# Side-chain swaps in an antibody Fv against a bacterial MoaF-related domain-containing protein

Target, a bacterial MoaF-related domain-containing protein: MHYPMIGKKYLVRFPTMSFILHFISETKLQFIVEKSPDLPSGSSHIVDITIQPLRDEIFLVSWQEASGNTVVHIEDFKNHEMHAFLTMKDLSFVRQTAPLIEQE

Starting Fv, numbered sequentially along each chain: VH: QVHLVQSGAEVKEPGSSVTVSCKASGGTFSFYAISWVRQAPGQGLEWMGGILPISSTATSAQRFQGRVTFTADESTTTVYMDLSSLRSDDTAVYYCARSAYPASPYPGFFSFSYLDSWGQGTLVTVSS VL: EIVMTQSPATLSLSSGERATLSCRASRSVRKFLAWYQQKPGQAPRLLIYDASKLATGFSARFAGSGSGTEFTLTISSLQSEDSAIYYCQQDILSRPLTFGQGTKVEIK

The predicted pose of the binder on its target:
């Protein structure tokens, strides 16, 4: 399976935060903050991910964080959008959709 | 492992203010939320609030709102607790303590966690 | 706010006995429960995190169990250095973090 996102960066903007997804490898994803209520621009974290191909340049990306958050992304590289599903440790749940904007 | 060192004991008059400092060394400072916990003589532990140093985002427990302020200085890796309008029942040991895991950029907020590193404590005595 | 309630207030036992400390949450905290040991004149020290995981530097005589609203700390063979006050603390809601009132463990 070809993973077209590896080595590339994608800007994602939500109403209250924005960040760059840097797909370092099939198992490592770096978040680089562009705008956040709680974190300054340029701060970053690397998370260990699982990528599952769905079809037609659409991938499910998921991980769990030390904080207890569970994150699921659907990265749609064909339509240039992503869907995010976040369950926090207290079980509150967030769904968001944004364009995937490839960066140089 | 991070090491937290607090400023020394203070004796204060009622109605005055105190600042307690907490200097971090031996680890990443900016992304780990710092909590402040106090303990009156013979009493249990009471969470006062805390701060995420990288953003200076602070939260106070409701009973201290209006009286406590938390600040951070990245250049010295130090956080501060300022408590004003002191009363005799503010006599306590004040601890700083660090959350065990760093703030996550996703979904754009942070939370305090269990506290894996504690400062030595600072006794603040308010004369009656 | 989640209220944490510990029992008993004081536990007096002989050396070598098994100590059992209880902690109850006013609503589910799932596994997000920590225990701290505090000896006189010292800062609290993380003992158990995530309900059952033992912190570095503690003997396997200490064991945490439970989930949801009911939690237990067990000391399998009480030793003199275990005399301390033990606090539970939830971290599922961090505004505020809340502690139990403590259980004092003492050797007869």
């Amino acid at each position: 399976m070809h993973y077209p996102m590896i080595g590339k960066k994608y800007l994602v903007r939500f109403p209250t935060m924005s960040f760059i997804l840097h797909f370092i490898s099939e198992t490592k994803l770096q978040f680089i903050v562009e705008k956040s209520p709680d974190l300054p621009s340029g701060s970053s974290h690397i998370v260990d991910i699982t990528i599952q191909p769905l079809r037609d340049e659409i991938f499910l990306v998921s991980w769990q964080e030390a904080s207890g958050n569970t994150v699921v992304h659907i990265e749609d590289f064909k339509n240039h959008e992503m869907h995010a599903f976040l369950t926090m440790k207290d079980l509150s749940f967030v769904r968001q959709t944004a364009p995937l904007i490839e960066q140089e | 492992q991070v090491h937290l060192v607090q400023s020394g004991a203070e004796v204060k008059e009622p109605g005055s203010s105190v600042t307690v400092s907490c200097k971090a060394s031996g680890g990443t400072f900016s992304f780990y939320a710092i909590s402040w916990v106090r303990q009156a003589p013979g009493q249990g532990l009471e969470w006062m609030g805390g701060i995420l140093p990288i953003s200076s985002t602070a939260t106070s427990a409701q009973r201290f709102q209006g009286r406590v302020t938390f600040t951070a200085d990245e250049s010295t890796t130090t956080v501060y607790m300022d408590l004003s309008s002191l009363r005799s029942d503010d006599t306590a040991v004040y601890y700083c303590a660090r959350s065990a895991y760093p703030a996550s950029p996703y979904p754009g907020f942070f939370s305090f966690s269990y506290l894996d590193s504690w400062g030595q404590g600072t006794l603040v005595t308010v004369s009656s | 706010e989640i209220v944490m309630t510990q029992s008993p207030a004081t536990l007096s036992l002989s050396s070598g006995e098994r100590a059992t400390l209880s902690c109850r949450a006013s609503r589910s905290v799932r596994k997000f429960l920590a225990w701290y040991q505090q000896k006189p004149g010292q800062a609290p020290r993380l003992l158990i995190y995530d309900a059952s995981k033992l912190a570095t530097g503690f003997s396997a005589r200490f064991a945490g169990s439970g989930s949801g609203t009911e939690f237990t700390l067990t000391i399998s063979s009480l030793q003199s250095e275990d005399s301390a006050i033990y606090y539970c603390q939830q971290d599922i809601l961090s505004r505020p973090l809340t502690f139990g009132q403590g259980t004092k463990v003492e050797i007869k």

Every structure and effect on binding here is a computed estimate, plausible but not measured.

## Heavy S104R

What happens when arginine replaces a small serine in CDR-H3?

Result: The swap is predicted to be beneficial. Heavy S104 hydrogen-bonds to target E65, whereas arginine lies against target H45. Next door, heavy P105 trades target F31 for V33, S43 and S44. The gain may come from this repacking, although heavy Y101 loses its hydrogen bond to target K89. This candidate becomes the parent.

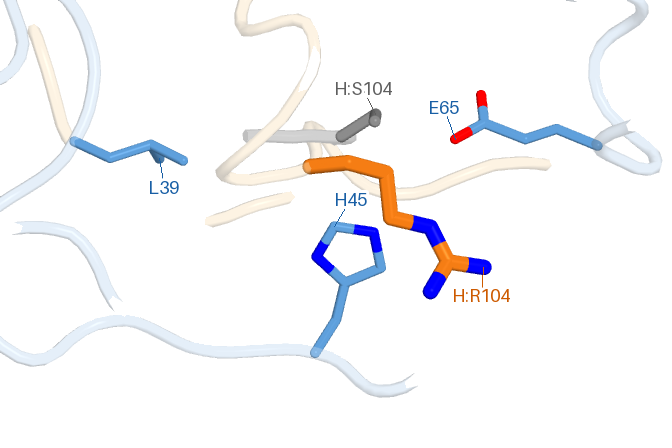
Heavy S104R with target L39, H45 and E65, showing the old side chain in gray, the new one in orange and target residues in blue. Throughout, dashed lines are the polar contacts of just the one model drawn; some don't hold up in repeat predictions, and the text doesn't count them.

## Heavy S55N and Y101G

How does the parent respond to asparagine in CDR-H2 and glycine in CDR-H3?

Result: Predicted affinity falls sharply. Heavy N55 adds hydrogen bonds to the backbone of target P37 and D38, but glycine cannot replace the heavy Y101 ring against target A66 and S67. The missing ring and a looser loop are plausible causes, though neither swap is tested alone.

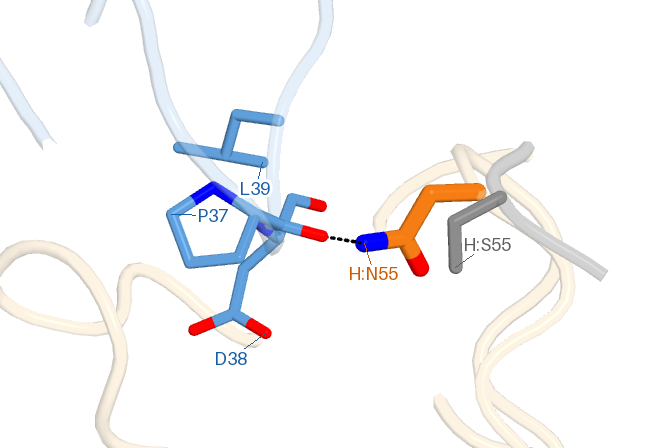
Heavy S55N with target P37, D38 and L39.

## Heavy R104L and light R30W

What follows when arginines in CDR-H3 and CDR-L1 both become hydrophobic residues?

Result: The pair is expected to hurt badly. In the parent, heavy R104 rests on target H45, while light R30 meets target L91 and hydrogen-bonds to the backbone of target K89. The candidate cannot be placed reliably on the target, so its contacts offer no explanation.

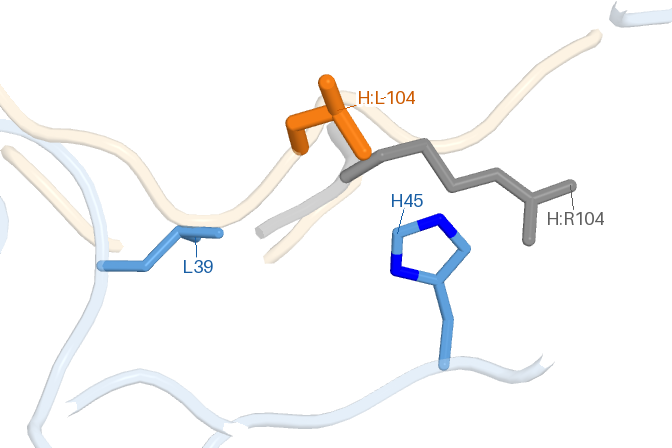
Heavy R104L, superimposed on the parent's pose, with target L39 and H45.

## Heavy Y101R and P107F

What is the effect of putting a positive charge and a phenyl ring into CDR-H3?

Result: The predicted effect is strongly negative. Heavy R101 keeps the contacts with target A66 and S67 and adds a hydrogen bond to the A66 backbone. Heavy F107 reaches only target L86, where proline also meets M88, and heavy P105 shifts back to target F31. The loop may fit less well overall, but the blame cannot be divided.

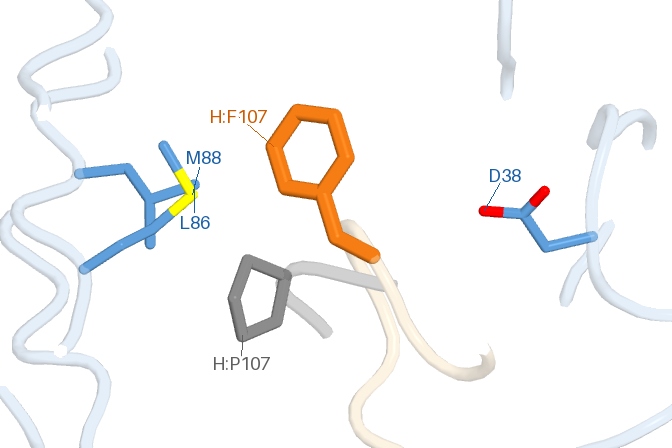
Heavy P107F with target D38, L86 and M88, the parent overlaid on the candidate's pose.

## Heavy Y106F and G108W

How does CDR-H3 fare with a hydroxyl removed and an indole added?

Result: This candidate is predicted to be highly deleterious. Heavy Y106 sits among target F19, F31, W63, V71, H73 and L86, hydrogen-bonding to H73. Phenylalanine stays in this largely nonpolar pocket but loses W63, V71 and H73 while gaining F14 and Q96. Heavy W108 lies against target M17, D38 and L39 and hydrogen-bonds to D38. Either the lost hydroxyl or the added bulk could be responsible.

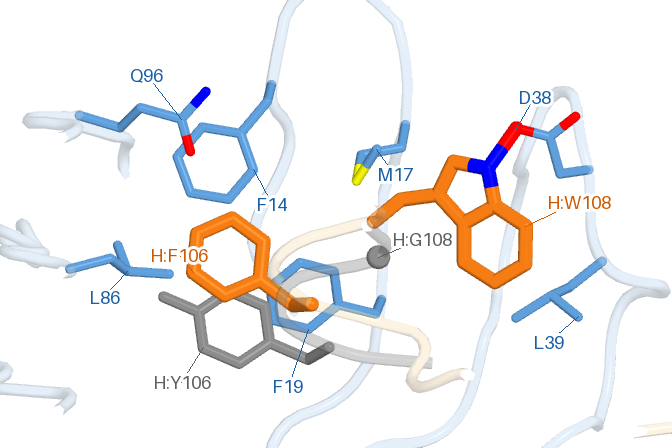
Heavy Y106F and G108W with target F14, M17, F19, D38, L39, L86 and Q96.

## Heavy L52S and light L93F

What if a CDR-H2 leucine shrinks while a CDR-L3 leucine grows?

Result: Predicted affinity drops steeply. Heavy L52 only grazes target D38, and serine makes no lasting contact. Light residue 93 merely brushes target D90 in either form. These marginal contacts do not explain the loss, which may be indirect, since heavy R104 also leaves target H45.

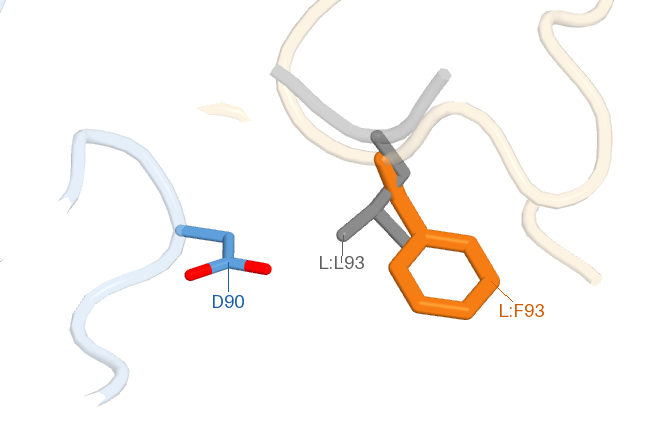
Light L93F beside target D90.

## Heavy P105D and Y106D

What do two adjacent aspartates do in CDR-H3?

Result: They are expected to hurt severely. In the parent, heavy P105 lies against target V33, L39 and S43 through H45, while heavy Y106 fills the pocket. No dependable pose emerges for the candidate. Carboxylates are costly to strip of water, so they probably suit this largely nonpolar surface poorly.

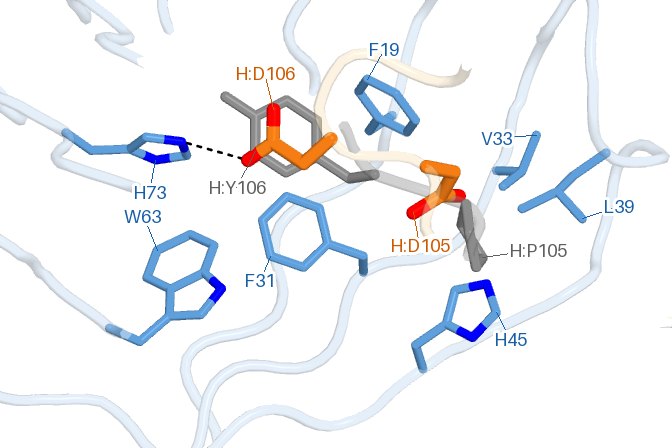
Heavy P105D and Y106D with target F19, F31, V33, L39, H45, W63 and H73.

## Light I92T

How does threonine compare with isoleucine in CDR-L3?

Result: The predicted effect is negative and large. Light I92 rests against target K89 and D90, whereas threonine only skims K89. Both side chains are β-branched, so this lone swap suggests that isoleucine's greater reach and nonpolar surface matter, even beside charged residues.

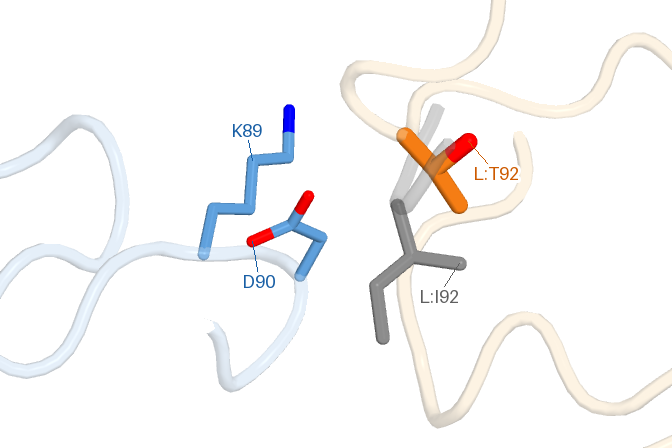
Light I92T with target K89 and D90.

## Light I92D

What about aspartate at the same position?

Result: The swap is predicted to be strongly deleterious. Aspartate might in principle pair with target K89, but the modelled complex is too uncertain to show its contacts. Loss of the isoleucine's packing and repulsion from target D90 are both possible causes.

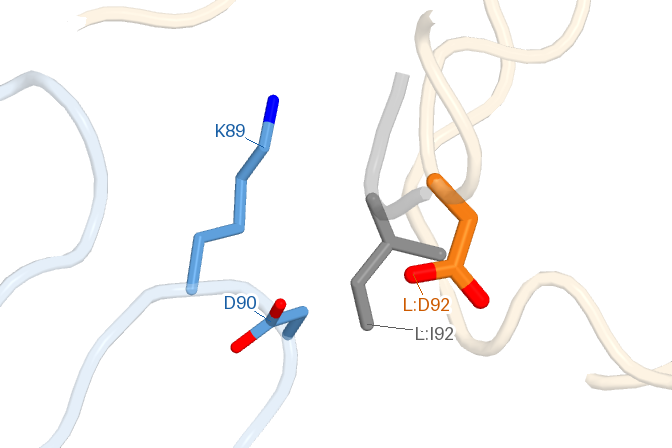
Light I92D with target K89 and D90.

## Heavy Y101F and Y106G

What happens when one CDR-H3 tyrosine becomes phenylalanine and another becomes glycine?

Result: Predicted affinity falls. Heavy F101 preserves the packing against target A66 and S67, but heavy G106 makes only glancing contact with target M17 and F19. The vacated pocket is the likelier cause. A new salt bridge from heavy R104 to target E65 may soften the loss.

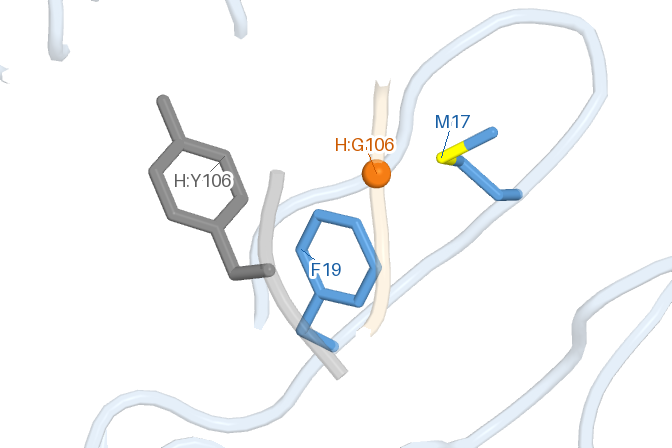
Heavy Y106G with target M17 and F19, the parent overlaid on the candidate's pose.

## Heavy Y101R and F109L

How do arginine and leucine perform in place of two CDR-H3 aromatics?

Result: The pair is expected to hurt. Heavy R101 keeps target S67, loses A66 and brings its positive charge near target K89, whose salt bridge with light D91 disappears. Heavy residue 109 moves from target M88 to P37. Repulsion may contribute here, although it is not seen in the earlier candidate containing heavy Y101R.

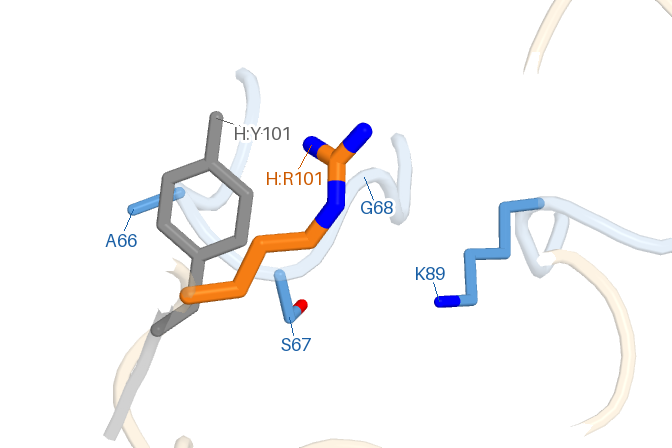
Heavy Y101R with target A66, S67, G68 and K89.

## Heavy G108S and F109R

What comes of placing serine and arginine side by side in CDR-H3?

Result: Predicted affinity rises. Where heavy F109 leans on target M88, arginine lies along target P37 and D38 and forms a salt bridge with D38. Heavy S108, like the glycine before it, makes only faint contact. Meanwhile heavy Y106 gains target F14, and heavy P107 gains target N69 and V71. Both the charge pairing and a better-seated loop may contribute. The two swaps pass into the new parent.

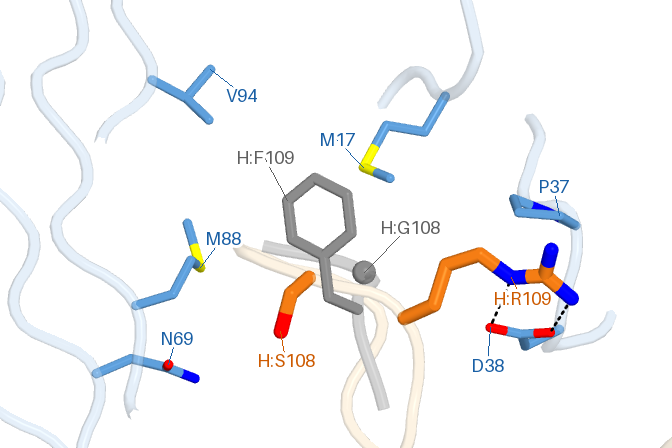
Heavy G108S and F109R with target M17, P37, D38, N69, M88 and V94.

## Heavy Y106M

How does flexible methionine compare with tyrosine in CDR-H3?

Result: The swap is predicted to be deleterious. The tyrosine's broad packing and its hydrogen bond to target H73 give way to slight contact with target M17, E65 and L86. Heavy R109 also stops packing against target P37 and D38. Hydrophobicity alone seems insufficient in a pocket that accommodates a flat ring with a polar tip.

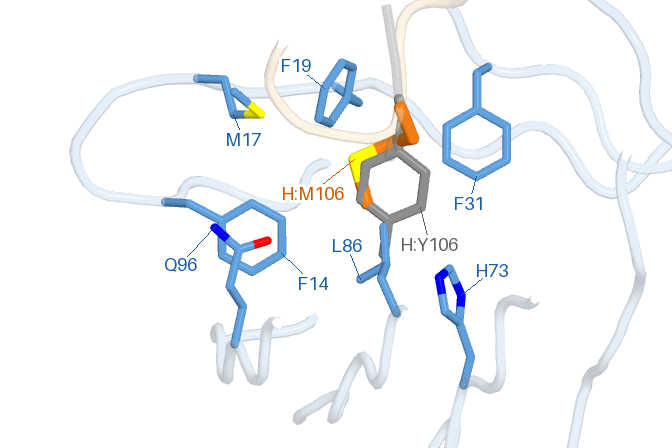
Heavy Y106M with target F14, M17, F19, F31, H73, L86 and Q96.

## Heavy R104S and P107F

What happens when the original serine returns to CDR-H3 and a nearby proline becomes phenylalanine?

Result: The predicted effect is positive. Heavy S104 regains its hydrogen bond to target E65. Heavy F107 keeps the proline's contacts with target N69, V71, L86 and M88 and extends to E65, while heavy S108 now hydrogen-bonds to target D38. Both swaps are carried into the next parent.

Heavy P107F also appears in the much poorer candidate with heavy Y101R. Its loop neighbours at 101, 104, 108 and 109 all differ here, so the ring's value may depend on its surroundings.

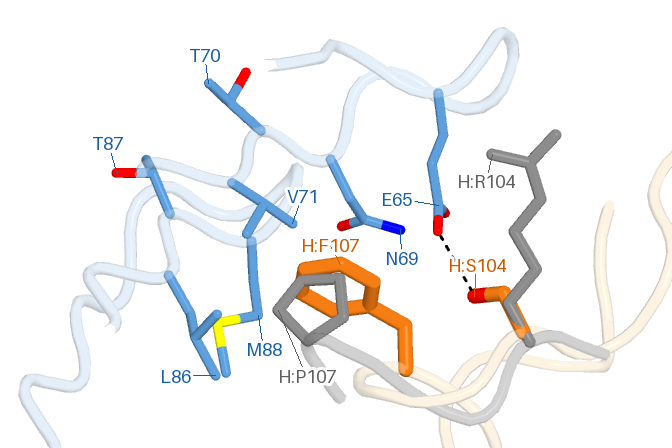
Heavy R104S and P107F with target E65, N69, T70, V71, L86, T87 and M88, the earlier binder overlaid on the candidate's pose.

## Heavy Y106T and S113D

How does the parent respond to threonine in the middle of CDR-H3 and aspartate near its end?

Result: Predicted affinity falls a long way. Heavy T106 touches target F31 and hydrogen-bonds to E65, but gives up the rest of the tyrosine's pocket, including target H73. Heavy D113 turns a faint contact with target K89 into a salt bridge. The new polar interactions apparently cannot repay the lost ring, though the aspartate may carry its own cost.

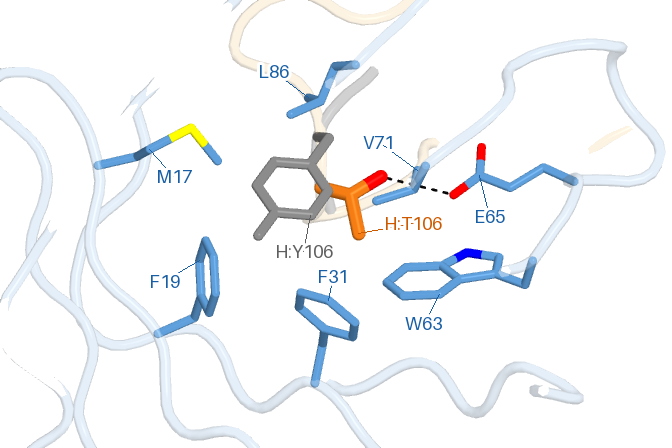
Heavy Y106T with target M17, F19, F31, W63, E65, V71 and L86.

## Light L93I

What does exchanging leucine for its isomer do in CDR-L3?

Result: The swap is expected to hurt. Neither side chain stays in contact with the target, so the interface does not explain the outcome. Branching closer to the backbone might alter the loop's shape, but that is conjecture.

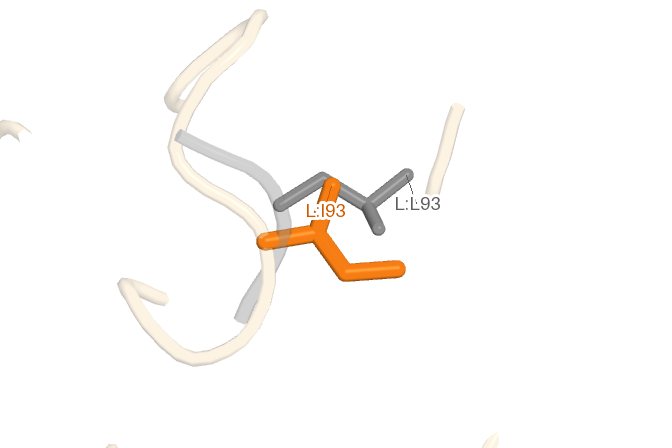
Light L93I, with no target residue near enough to be drawn.

## Heavy S104G and light I92V

What follows from trimming a side chain in each CDR3?

Result: The combination is predicted to be highly deleterious. Glycine removes the hydrogen bond from heavy S104 to target E65, and heavy F107 also loses E65. Heavy F31 leaves target L39 and S43, although heavy R109 regains a salt bridge with target D38. Light V92 still meets target D90. The contacts point toward the glycine, but the other swaps at light I92 suggest that valine could share the blame.

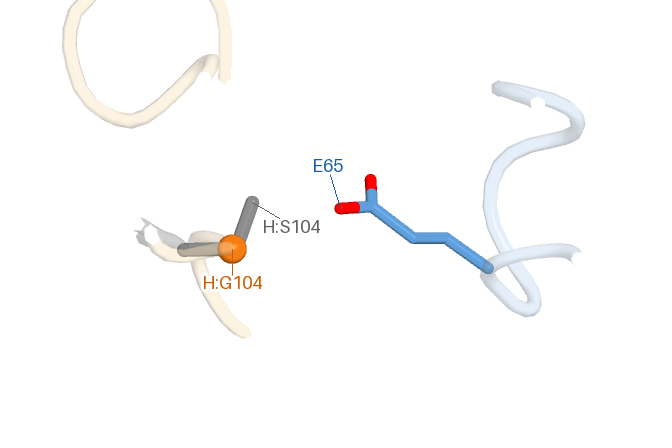
Heavy S104G beside target E65.

## Heavy F31N

What is the effect of a small amide in place of a CDR-H1 ring?

Result: The swap is predicted to be neutral. Heavy F31 lies across target L39, S43 and H45, while asparagine only brushes L39 and H45. The ring's packing therefore seems to add little overall. The parent is kept.

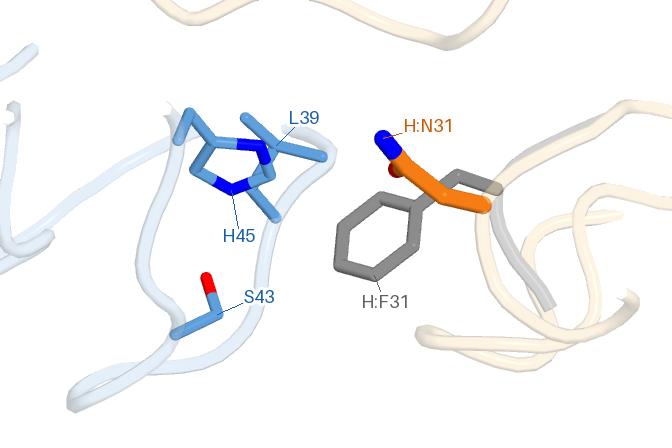
Heavy F31N with target L39, S43 and H45.

## The design with heavy P107F, G108S and F109R

The best design is the parent that emerges from heavy R104S and P107F. With heavy position 104 back to serine, it differs from the start by heavy P107F, G108S and F109R. Its predicted improvement over the start is large, and its interface is modelled with confidence.

Final sequence: VH: QVHLVQSGAEVKEPGSSVTVSCKASGGTFSFYAISWVRQAPGQGLEWMGGILPISSTATSAQRFQGRVTFTADESTTTVYMDLSSLRSDDTAVYYCARSAYPASPYFSRFSFSYLDSWGQGTLVTVSS VL: EIVMTQSPATLSLSSGERATLSCRASRSVRKFLAWYQQKPGQAPRLLIYDASKLATGFSARFAGSGSGTEFTLTISSLQSEDSAIYYCQQDILSRPLTFGQGTKVEIK

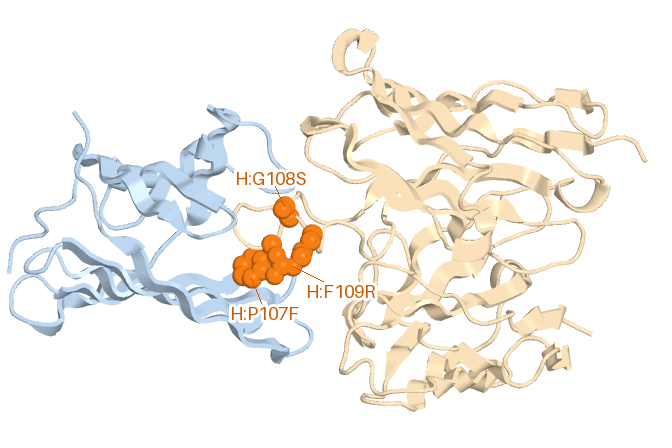
The whole final complex, with the target in pale blue, the binder in pale orange and the side chains that differ from the start as orange spheres.

## What this target wants from a binder

The predictions favor a CDR-H3 that fills the largely nonpolar pocket on the target's strands. At its centre is tyrosine at heavy 106, surrounded by target F14, M17, F19, F31, W63, V71 and L86 and hydrogen-bonded to H73. Heavy P105 and F107 extend the packing on either side, and heavy Y101 lays a ring against target A66 and S67.

Around this core, the favored design uses small hydrogen-bonding side chains: heavy S104 for target E65, and heavy S55 and S108 for target D38. Heavy R109 arrives in a swap pair predicted to help, but its salt bridge is absent from the final interface, so its own role is uncertain. Heavy F31 appears replaceable, at least by asparagine.

The light chain holds the target's K89–D90 loop. Light R30 hydrogen-bonds to the backbone of target K89, light F32 lies against that lysine, and light D91 pairs with its charge. Light 92, beside target D90, is favored as isoleucine.

The predictions argue against replacing heavy Y106 or making light I92 smaller and polar. Glycine or arginine at heavy 101 and glycine at heavy 104 also look unfavorable, though that evidence comes only from paired swaps. Light L93 is best left alone too, since even a conservative swap there lowers predicted affinity without any lasting contact with the target.